# Reading mutations at a nanobody interface with a cupin domain

The target is a pirin-like C-terminal cupin domain-containing protein from *Burkholderia multivorans*.

Target sequence: MPIVPLPGGGRIGVIAGACRGRTGPVTCVGAADIWDIALPLRASMPLPADAGDRAAIAVVDGRVRINGKLDVHPMHLVVFARAGHDASIDALAPSTLVFLRVRSARPARNGAWTSGAENLR

Starting nanobody binder, numbered sequentially along the chain: DVQLVESGGGLVQPGGSLRLSCAASGFTFSSYNMGWFRQAPGKEREFIGSIVKDGSIMFYAVSEKGRFTISRDNSKNTLYLQMNSLRPEDTAVYYCAATTSYDPITSFKYWGQGTLVTVSS

Predicted complex (target, then binder):
Amino acid sequence: MPIVPLPGGGRIGVIAGACRGRTGPVTCVGAADIWDIALPLRASMPLPADAGDRAAIAVVDGRVRINGKLDVHPMHLVVFARAGHDASIDALAPSTLVFLRVRSARPARNGAWTSGAENLR
Amino acid sequence: DVQLVESGGGLVQPGGSLRLSCAASGFTFSSYNMGWFRQAPGKEREFIGSIVKDGSIMFYAVSEKGRFTISRDNSKNTLYLQMNSLRPEDTAVYYCAATTSYDPITSFKYWGQGTLVTVSS
């Protein structure tokens, strides 16, 4: 299982899909990612999902705060709306999360600069 | 006075579906995070899930296994719980609840009186 370090501390284990060019050993149908995320106390990261993605986080251990306002305890699943808002994840304790994402397939356009796939801005 | 009134409970066969509603009054509904709980006979009250005030984030207990969907309509001051693939183990009194707390999983201030759901042949 590839391990990708996080800039603010912690790590991502790639179970399925890819992270920064590293591909996980589990094969999923479609464009899915499953990551095992470890965050030390006070580490922070953005929700790693693009516009139109279906994204969720399962808190396995520890405690996180979403968007500075929403505390999440172990054994809870956080589901984000597809029209979603930017989200931040802050560890209030050493935490283990499972991140799940199904990426939105979008046809290429002549104006490839379009950010239609980046609702997370 | 704050009131939360659940409806839509009743008798349903295993494998069936049911949608519960929670009508809210006496407070600004769109300023509150809302949640669903249940209590089966002889058991402690169990968190099912919650939804933040603008509907952008939903929280679910991992044990619900993806059969339940929470939604809200702020224009109708109503919270919903869609329950699919119902099993006898889902037999319980179902409660809606409201909070402004940073902890929209365990810290609820206002509670409804409950609606009984019975899943039986």
């Amino acid at each position: 299982m590839p391990i990708v370090p996080l800039p603010g501390g912690g790590r991502i284990g790639v179970i399925a899909g890819a992270c920064r060019g590293r591909t996980g050993p589990v094969t999923c149908v479609g464009a899915a990612d499953i990551w095992d995320i470890a965050l030390p106390l006070r580490a922070s990261m953005p929700l790693p999902a693009d516009a139109g993605d279906r994204a969720a986080i399962a808190v396995v251990d520890g405690r996180v705060r979403i968007n500075g306002k929403l505390d999440v305890h172990p054994m809870h699943l956080v589901v984000f709306a597809r029209a979603g808002h930017d989200a931040s994840i802050d560890a209030l304790a050493p935490s283990t999360l499972v991140f799940l994402r199904v990426r939105s397939a979008r046809p290429a356009r002549n104006g490839a600069w379009t950010s239609g796939a980046e609702n997370l801005r | 006075d704050v009131q939360l009134v659940e409806s839509g409970g009743g008798l349903v066969q295993p494998g069936g579906s049911l949608r519960l509603s929670c009508a809210a009054s006496g407070f600004t509904f769109s300023s509150y995070n809302m949640g669903w709980f249940r209590q089966a006979p002889g058991k402690e009250r169990e968190f099912i899930g919650s939804i933040v005030k603008d509907g952008s984030i939903m929280f679910y207990a991992v044990s619900e296994k993806g059969r339940f969907t929470i939604s809200r309509d702020n224009s109708k001051n109503t919270l919903y719980l869609q329950m699919n693939s119902l099993r006898p183990e889902d037999t319980a009194v179902y409660y809606c609840a409201a909070t402004t707390s940073y902890d929209p999983i365990t810290s609820f201030k206002y509670w409804g009186q409950g609606t009984l759901v019975t899943v039986s042949s």

Nothing here is measured in a lab: structures and outcomes alike are computed predictions.

## Variant 1

For binder mutations p.Ser56Val (CDR2) and p.Asp103Leu (CDR3), the prediction is strongly unfavorable. Originally, Ser56 shares a backbone hydrogen bond with target Ala81, and Asp103 hydrogen-bonds to target His73. Leucine cannot replace a polar side-chain bond, but the variant cannot be placed reliably, so the cause is uncertain. The starting design remains the baseline.

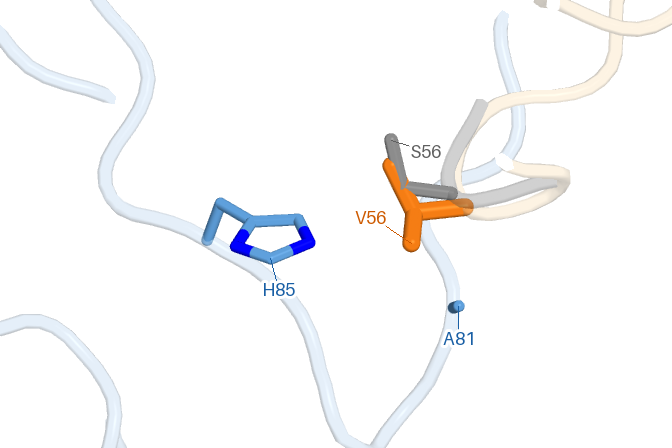
The p.Ser56Val mutation, overlaid on the earlier pose beside target Ala81 and His85, with the old side chain gray, the new orange and the target blue. Dashes in these pictures mark polar contacts in a single prediction; some don't hold up in repeat predictions, and the text doesn't count them.

## Variant 2

With p.Phe59Met (CDR2) and p.Pro104Ser (CDR3), the variant is predicted to bind more tightly and becomes the baseline. Flexible Met59 keeps target Leu70 and Val72 while trading Val78 for His76; Ser104 only grazes target Leu70, where proline packed. Binder Asp54 gains a salt bridge to target Lys69, and binder Tyr102 reaches target Arg65 and Gly68. Either mutation could drive this resettling.

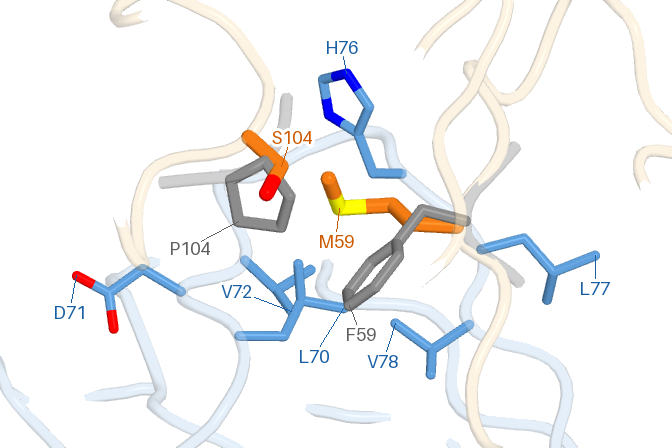
The p.Phe59Met and p.Pro104Ser mutations near target Leu70, Val72, His76 and Val78.

## Variant 3

The sequence containing p.Asp103Asn and p.Ser104Met is expected to bind about as tightly as the baseline, which stays. Uncharged Asn103 loses aspartate's salt bridge to target Arg63 and hydrogen bond to His73, while Met104 rests against target Leu70. New hydrophobic packing may offset the polar losses.

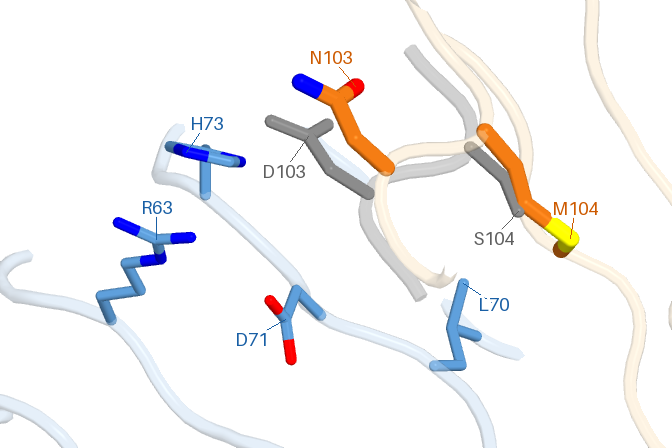
The p.Asp103Asn and p.Ser104Met mutations near target Arg63, Leu70 and His73.

## Variant 4

Under p.Tyr102His and p.Ile105Trp, both in CDR3, predicted affinity hardly moves, and neither is kept. His102 exchanges tyrosine's packing on target Arg65 and Gly68 for hydrogen bonds to the target backbone at Gly68 and Lys69. Trp105 covers target His73 and His76 as isoleucine does, so its bulk finds no new partner. Binder Asp103 loses its salt bridge.

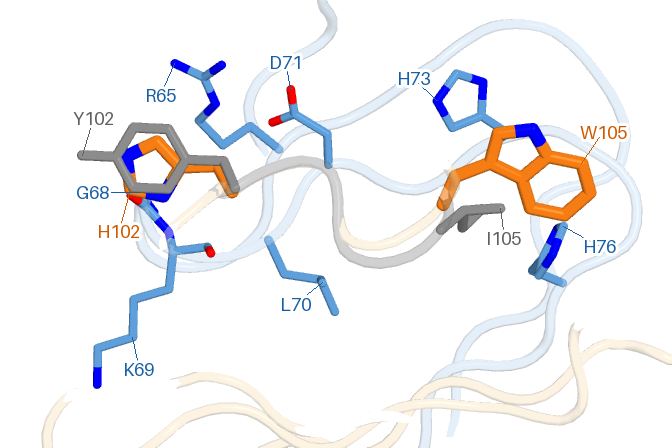
The p.Tyr102His and p.Ile105Trp mutations near target Gly68, Lys69, His73 and His76, with the old binder overlaid on the new pose.

## Variant 5

The predicted effect of p.Met59Phe with p.Ile105Val is unfavorable for binding, and both are dropped. Phe59 regains target Val78, but neither it nor the shorter Val105 packs against target His76. Binder Asp54 also loses its salt bridge. Uncovering that histidine is one plausible cost.

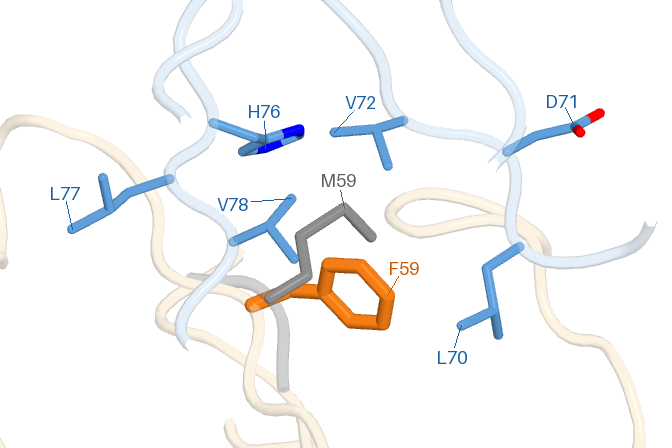
The p.Met59Phe mutation among target Leu70, Val72, His76 and Val78.

## Variant 6

Carrying p.Ser56Asp and p.Ser104Ile, the modelled complex appears about as stable as the baseline, which stands. Asp56 keeps its backbone bond and pairs with target Lys69, while Ile104 meets target Leu70. Binder Met59 loses that same leucine, perhaps cancelling the gains.

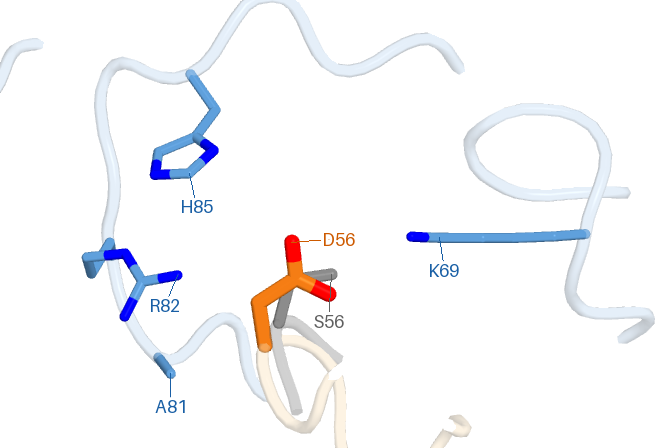
The p.Ser56Asp mutation near target Lys69 and Ala81.

## Variant 7

For p.Ser56Gly with p.Tyr102Asn, the prediction is essentially no effect, so the baseline holds. Gly56 still bonds to target Ala81, since a backbone bond needs no side chain. Asn102 gives up some packing but hydrogen-bonds to the backbone of target Gly68 and keeps target Lys69 and Asp71, suggesting the ring is dispensable.

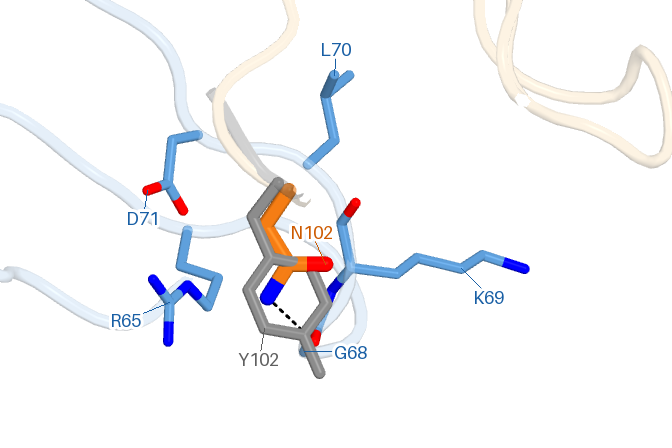
The p.Tyr102Asn mutation near target Gly68, Lys69 and Asp71.

## Variant 8

The p.Val52Met (CDR2) and p.Tyr102Trp variant is predicted to bind about as tightly as the baseline and is set aside. Met52 touches target Leu70 as valine does. Trp102 lies against target Lys69 and Leu70 but loses the backbone bond to target Asp71. Binder Asp54's salt bridge also disappears, without evident net cost.

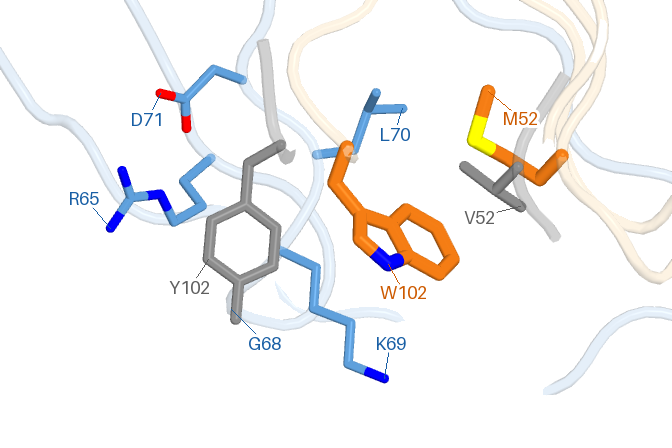
The p.Tyr102Trp and p.Val52Met mutations near target Lys69, Leu70 and Asp71.

## Variant 9

The sequence containing p.Met59Leu and p.Tyr102Asn is expected to bind more tightly and becomes the baseline. Leu59 contacts target Leu70, Val72, His76 and Val78, uniting the partners of methionine and phenylalanine. Asn102 repeats its contacts from neutral variant 7. That points toward leucine's branched shape suiting this largely hydrophobic patch, although the mutation is not tested alone.

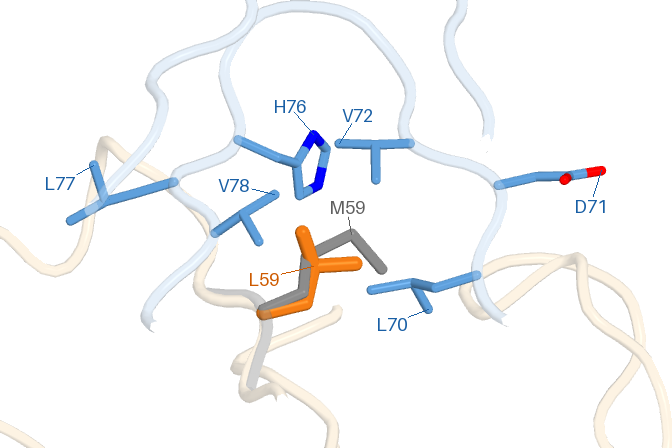
The p.Met59Leu mutation among target Leu70, Val72, His76 and Val78.

## Variant 10

Under p.Asn33Ser (CDR1) and p.Met58Asp (CDR2), predicted affinity moves sharply downward, and both are discarded. Position 33 loses only a faint contact with target Lys69. Asp58 keeps the backbone bond to target Val79 but loses methionine's packing there. A charge beside that hydrophobic side chain seems the likelier problem.

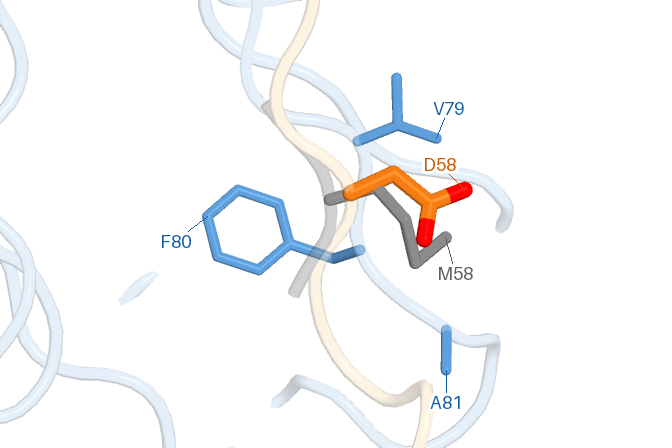
The p.Met58Asp mutation beside target Val79, Phe80 and Ala81.

## Variant 11

The computed effect of p.Met58Trp with p.Asn102Trp is roughly neutral for binding, leaving the baseline unchanged. Trp58 keeps target Val79 and extends to Phe80 and Ala81, suggesting room for a large nonpolar group. Trp102 trades the bond to target Gly68 for packing on Leu70, and binder Asp54 loses its salt bridge.

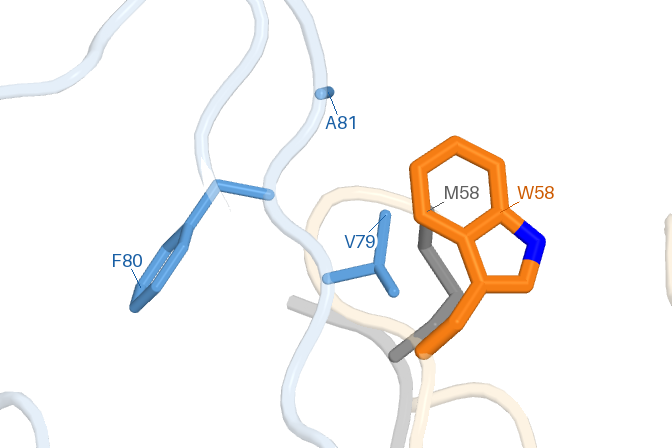
The p.Met58Trp mutation beside target Val79, Phe80 and Ala81.

## Variant 12

Carrying p.Gly55Asp (CDR2) and p.Ser104Asp, the modelled complex appears about as stable as the baseline, so neither is adopted. Where glycine skims target Ala81, Asp55 forms a salt bridge with target Arg82. However, Asp104 loses serine's hydrogen bond to the target Asp71 backbone, and binder Asp54 releases target Lys69. These exchanges may balance.

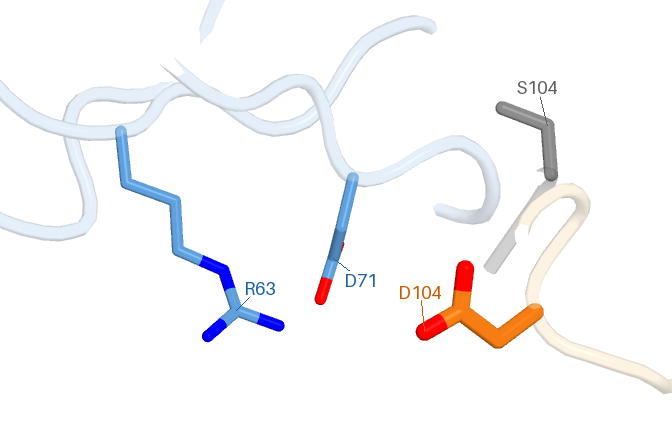
The p.Ser104Asp mutation near target Arg63 and Asp71, with the old binder overlaid on the new pose.

## Variant 13

For p.Leu59Phe with p.Asp103Asn, the prediction is strongly unfavorable, and the baseline stays. Phe59 loses target His76, while Asn103 leaves target Arg63 and His73 for Lys69. Because Asn103 is tolerated in variant 3, suspicion falls on the rigid phenylalanine ring or on the combination.

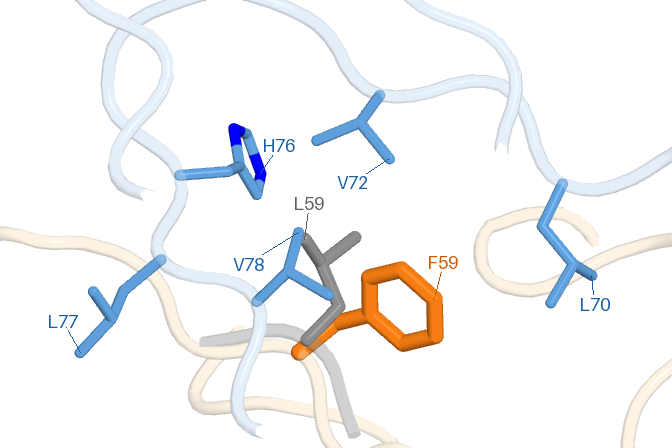
The p.Leu59Phe mutation among target Leu70, Val72, His76 and Val78.

## Variant 14

The p.Asp54Ala (CDR2) and p.Leu59Phe variant is predicted to bind far less tightly than the baseline and is rejected. Alanine removes the charge that pairs with target Lys69, but no dependable structure reveals the new contacts. Several neutral variants also lose that bridge, so Phe59 is again suspect, though removing Asp54 itself may matter.

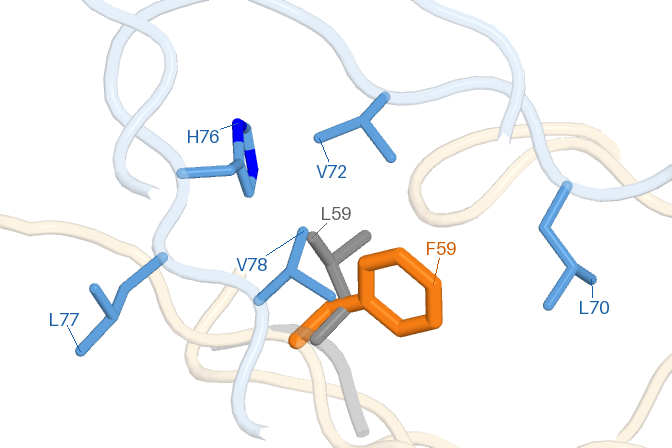
The p.Leu59Phe mutation near target Leu70, Val72, His76 and Val78.

## Variant 15

The sequence containing p.Val52Leu and p.Phe108Gln (CDR3) is expected to bind more tightly and becomes the baseline. One carbon longer than valine, Leu52 keeps target Leu70 and also reaches Lys69, which may help. Neither residue at binder position 108 contacts the target consistently, so contacts cannot explain any contribution there.

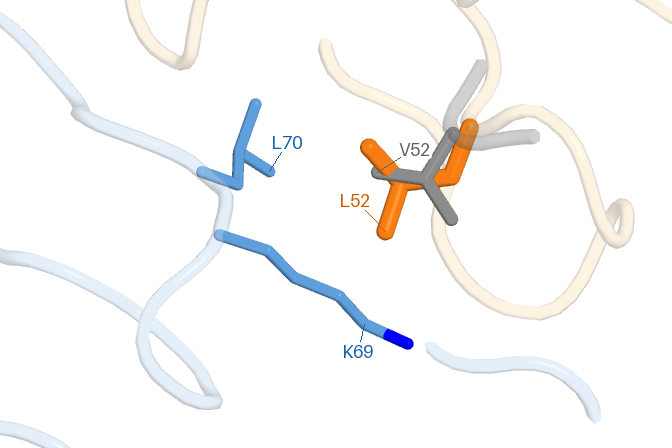
The p.Val52Leu mutation beside target Lys69 and Leu70.

## Variant 16

Under p.Gly55Asp and p.Asp103Gly, predicted affinity falls steeply, and neither is kept. This time Asp55, like glycine, merely brushes target Ala81. Gly103 loses target Arg63 and His73, while binder Asn102 loses its backbone bond to target Asp71 and binder Ile105 leaves target His73. Glycine may loosen the whole loop in a way asparagine need not.

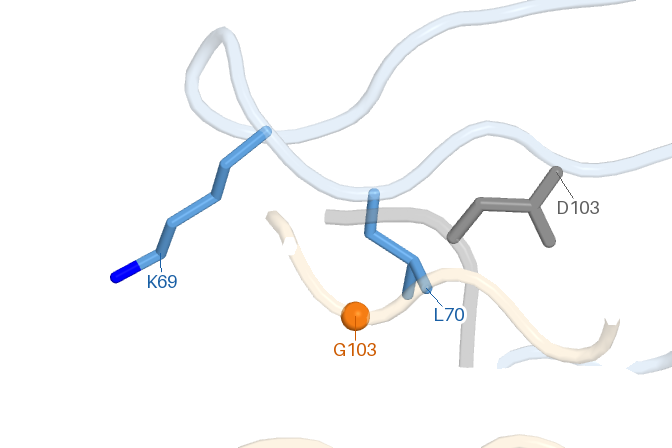
The p.Asp103Gly mutation near target Lys69 and Leu70, with the old binder overlaid on the new pose.

## Variant 17

The predicted effect of p.Asn33Glu with p.Ile105Asn is strongly unfavorable for binding, so the baseline stands. Glu33 loses a marginal touch on target Lys69. Asn105 adds a hydrogen bond to target His73 but abandons His76, suggesting that a polar bond replaces this packing poorly. Both variants mutating position 33 fare badly, however, so it may contribute too.

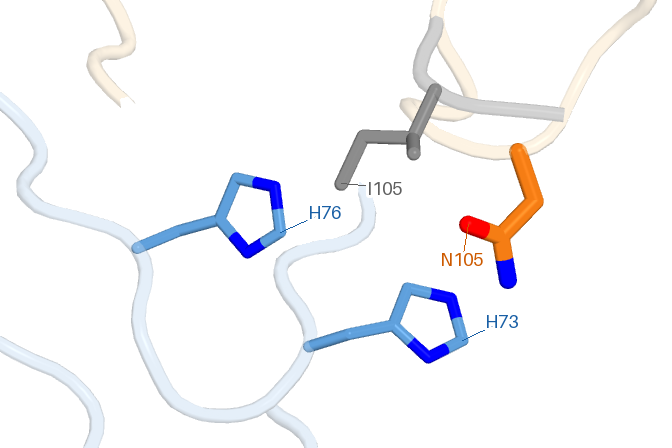
The p.Ile105Asn mutation beside target His73 and His76.

## What the target wants

The best design is variant 15, predicted to bind far better than the start. It carries p.Val52Leu, p.Phe59Leu, p.Tyr102Asn, p.Pro104Ser and p.Phe108Gln.

Final sequence: DVQLVESGGGLVQPGGSLRLSCAASGFTFSSYNMGWFRQAPGKEREFIGSILKDGSIMLYAVSEKGRFTISRDNSKNTLYLQMNSLRPEDTAVYYCAATTSNDSITSQKYWGQGTLVTVSS

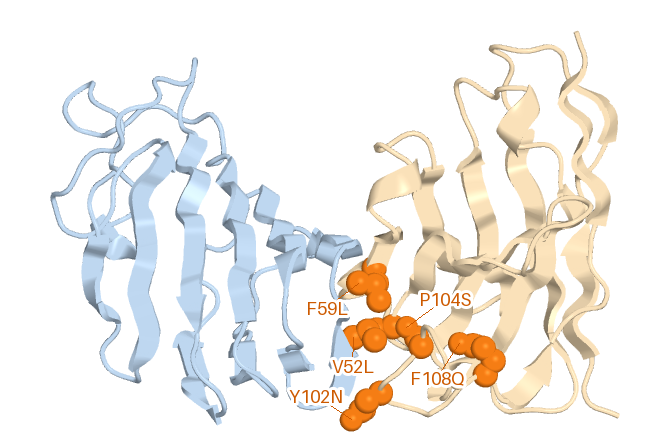
The final complex, with the target pale blue, the binder pale orange and side chains differing from the start as orange spheres.

The predictions favor a binder that pairs its backbone along the target's strand: binder Ser56, Met58, Tyr60 and Val62 bond to target Ala81, Val79, Leu77 and Met75, respectively. Around that frame, they favor leucine at 59 for the patch of target Leu70, Val72, His76 and Val78, and probably leucine at 52. Sizable nonpolar side chains suit binder position 58, over target Val79, and position 105, over target His73 and His76.

Among polar contacts, the favored design pairs binder Asp103 with target Arg63 and His73, and binder Asp54 with target Lys69, though neither pairing is always required. Binder positions 102 and 104 tolerate varied chemistry, and added salt bridges bring no clear gain.

Because mutations come in pairs, individual blame is inferred, but the predictions argue against phenylalanine at 59, aspartate at 58, glycine at 103, and small or polar residues at 105 that let go of target His76.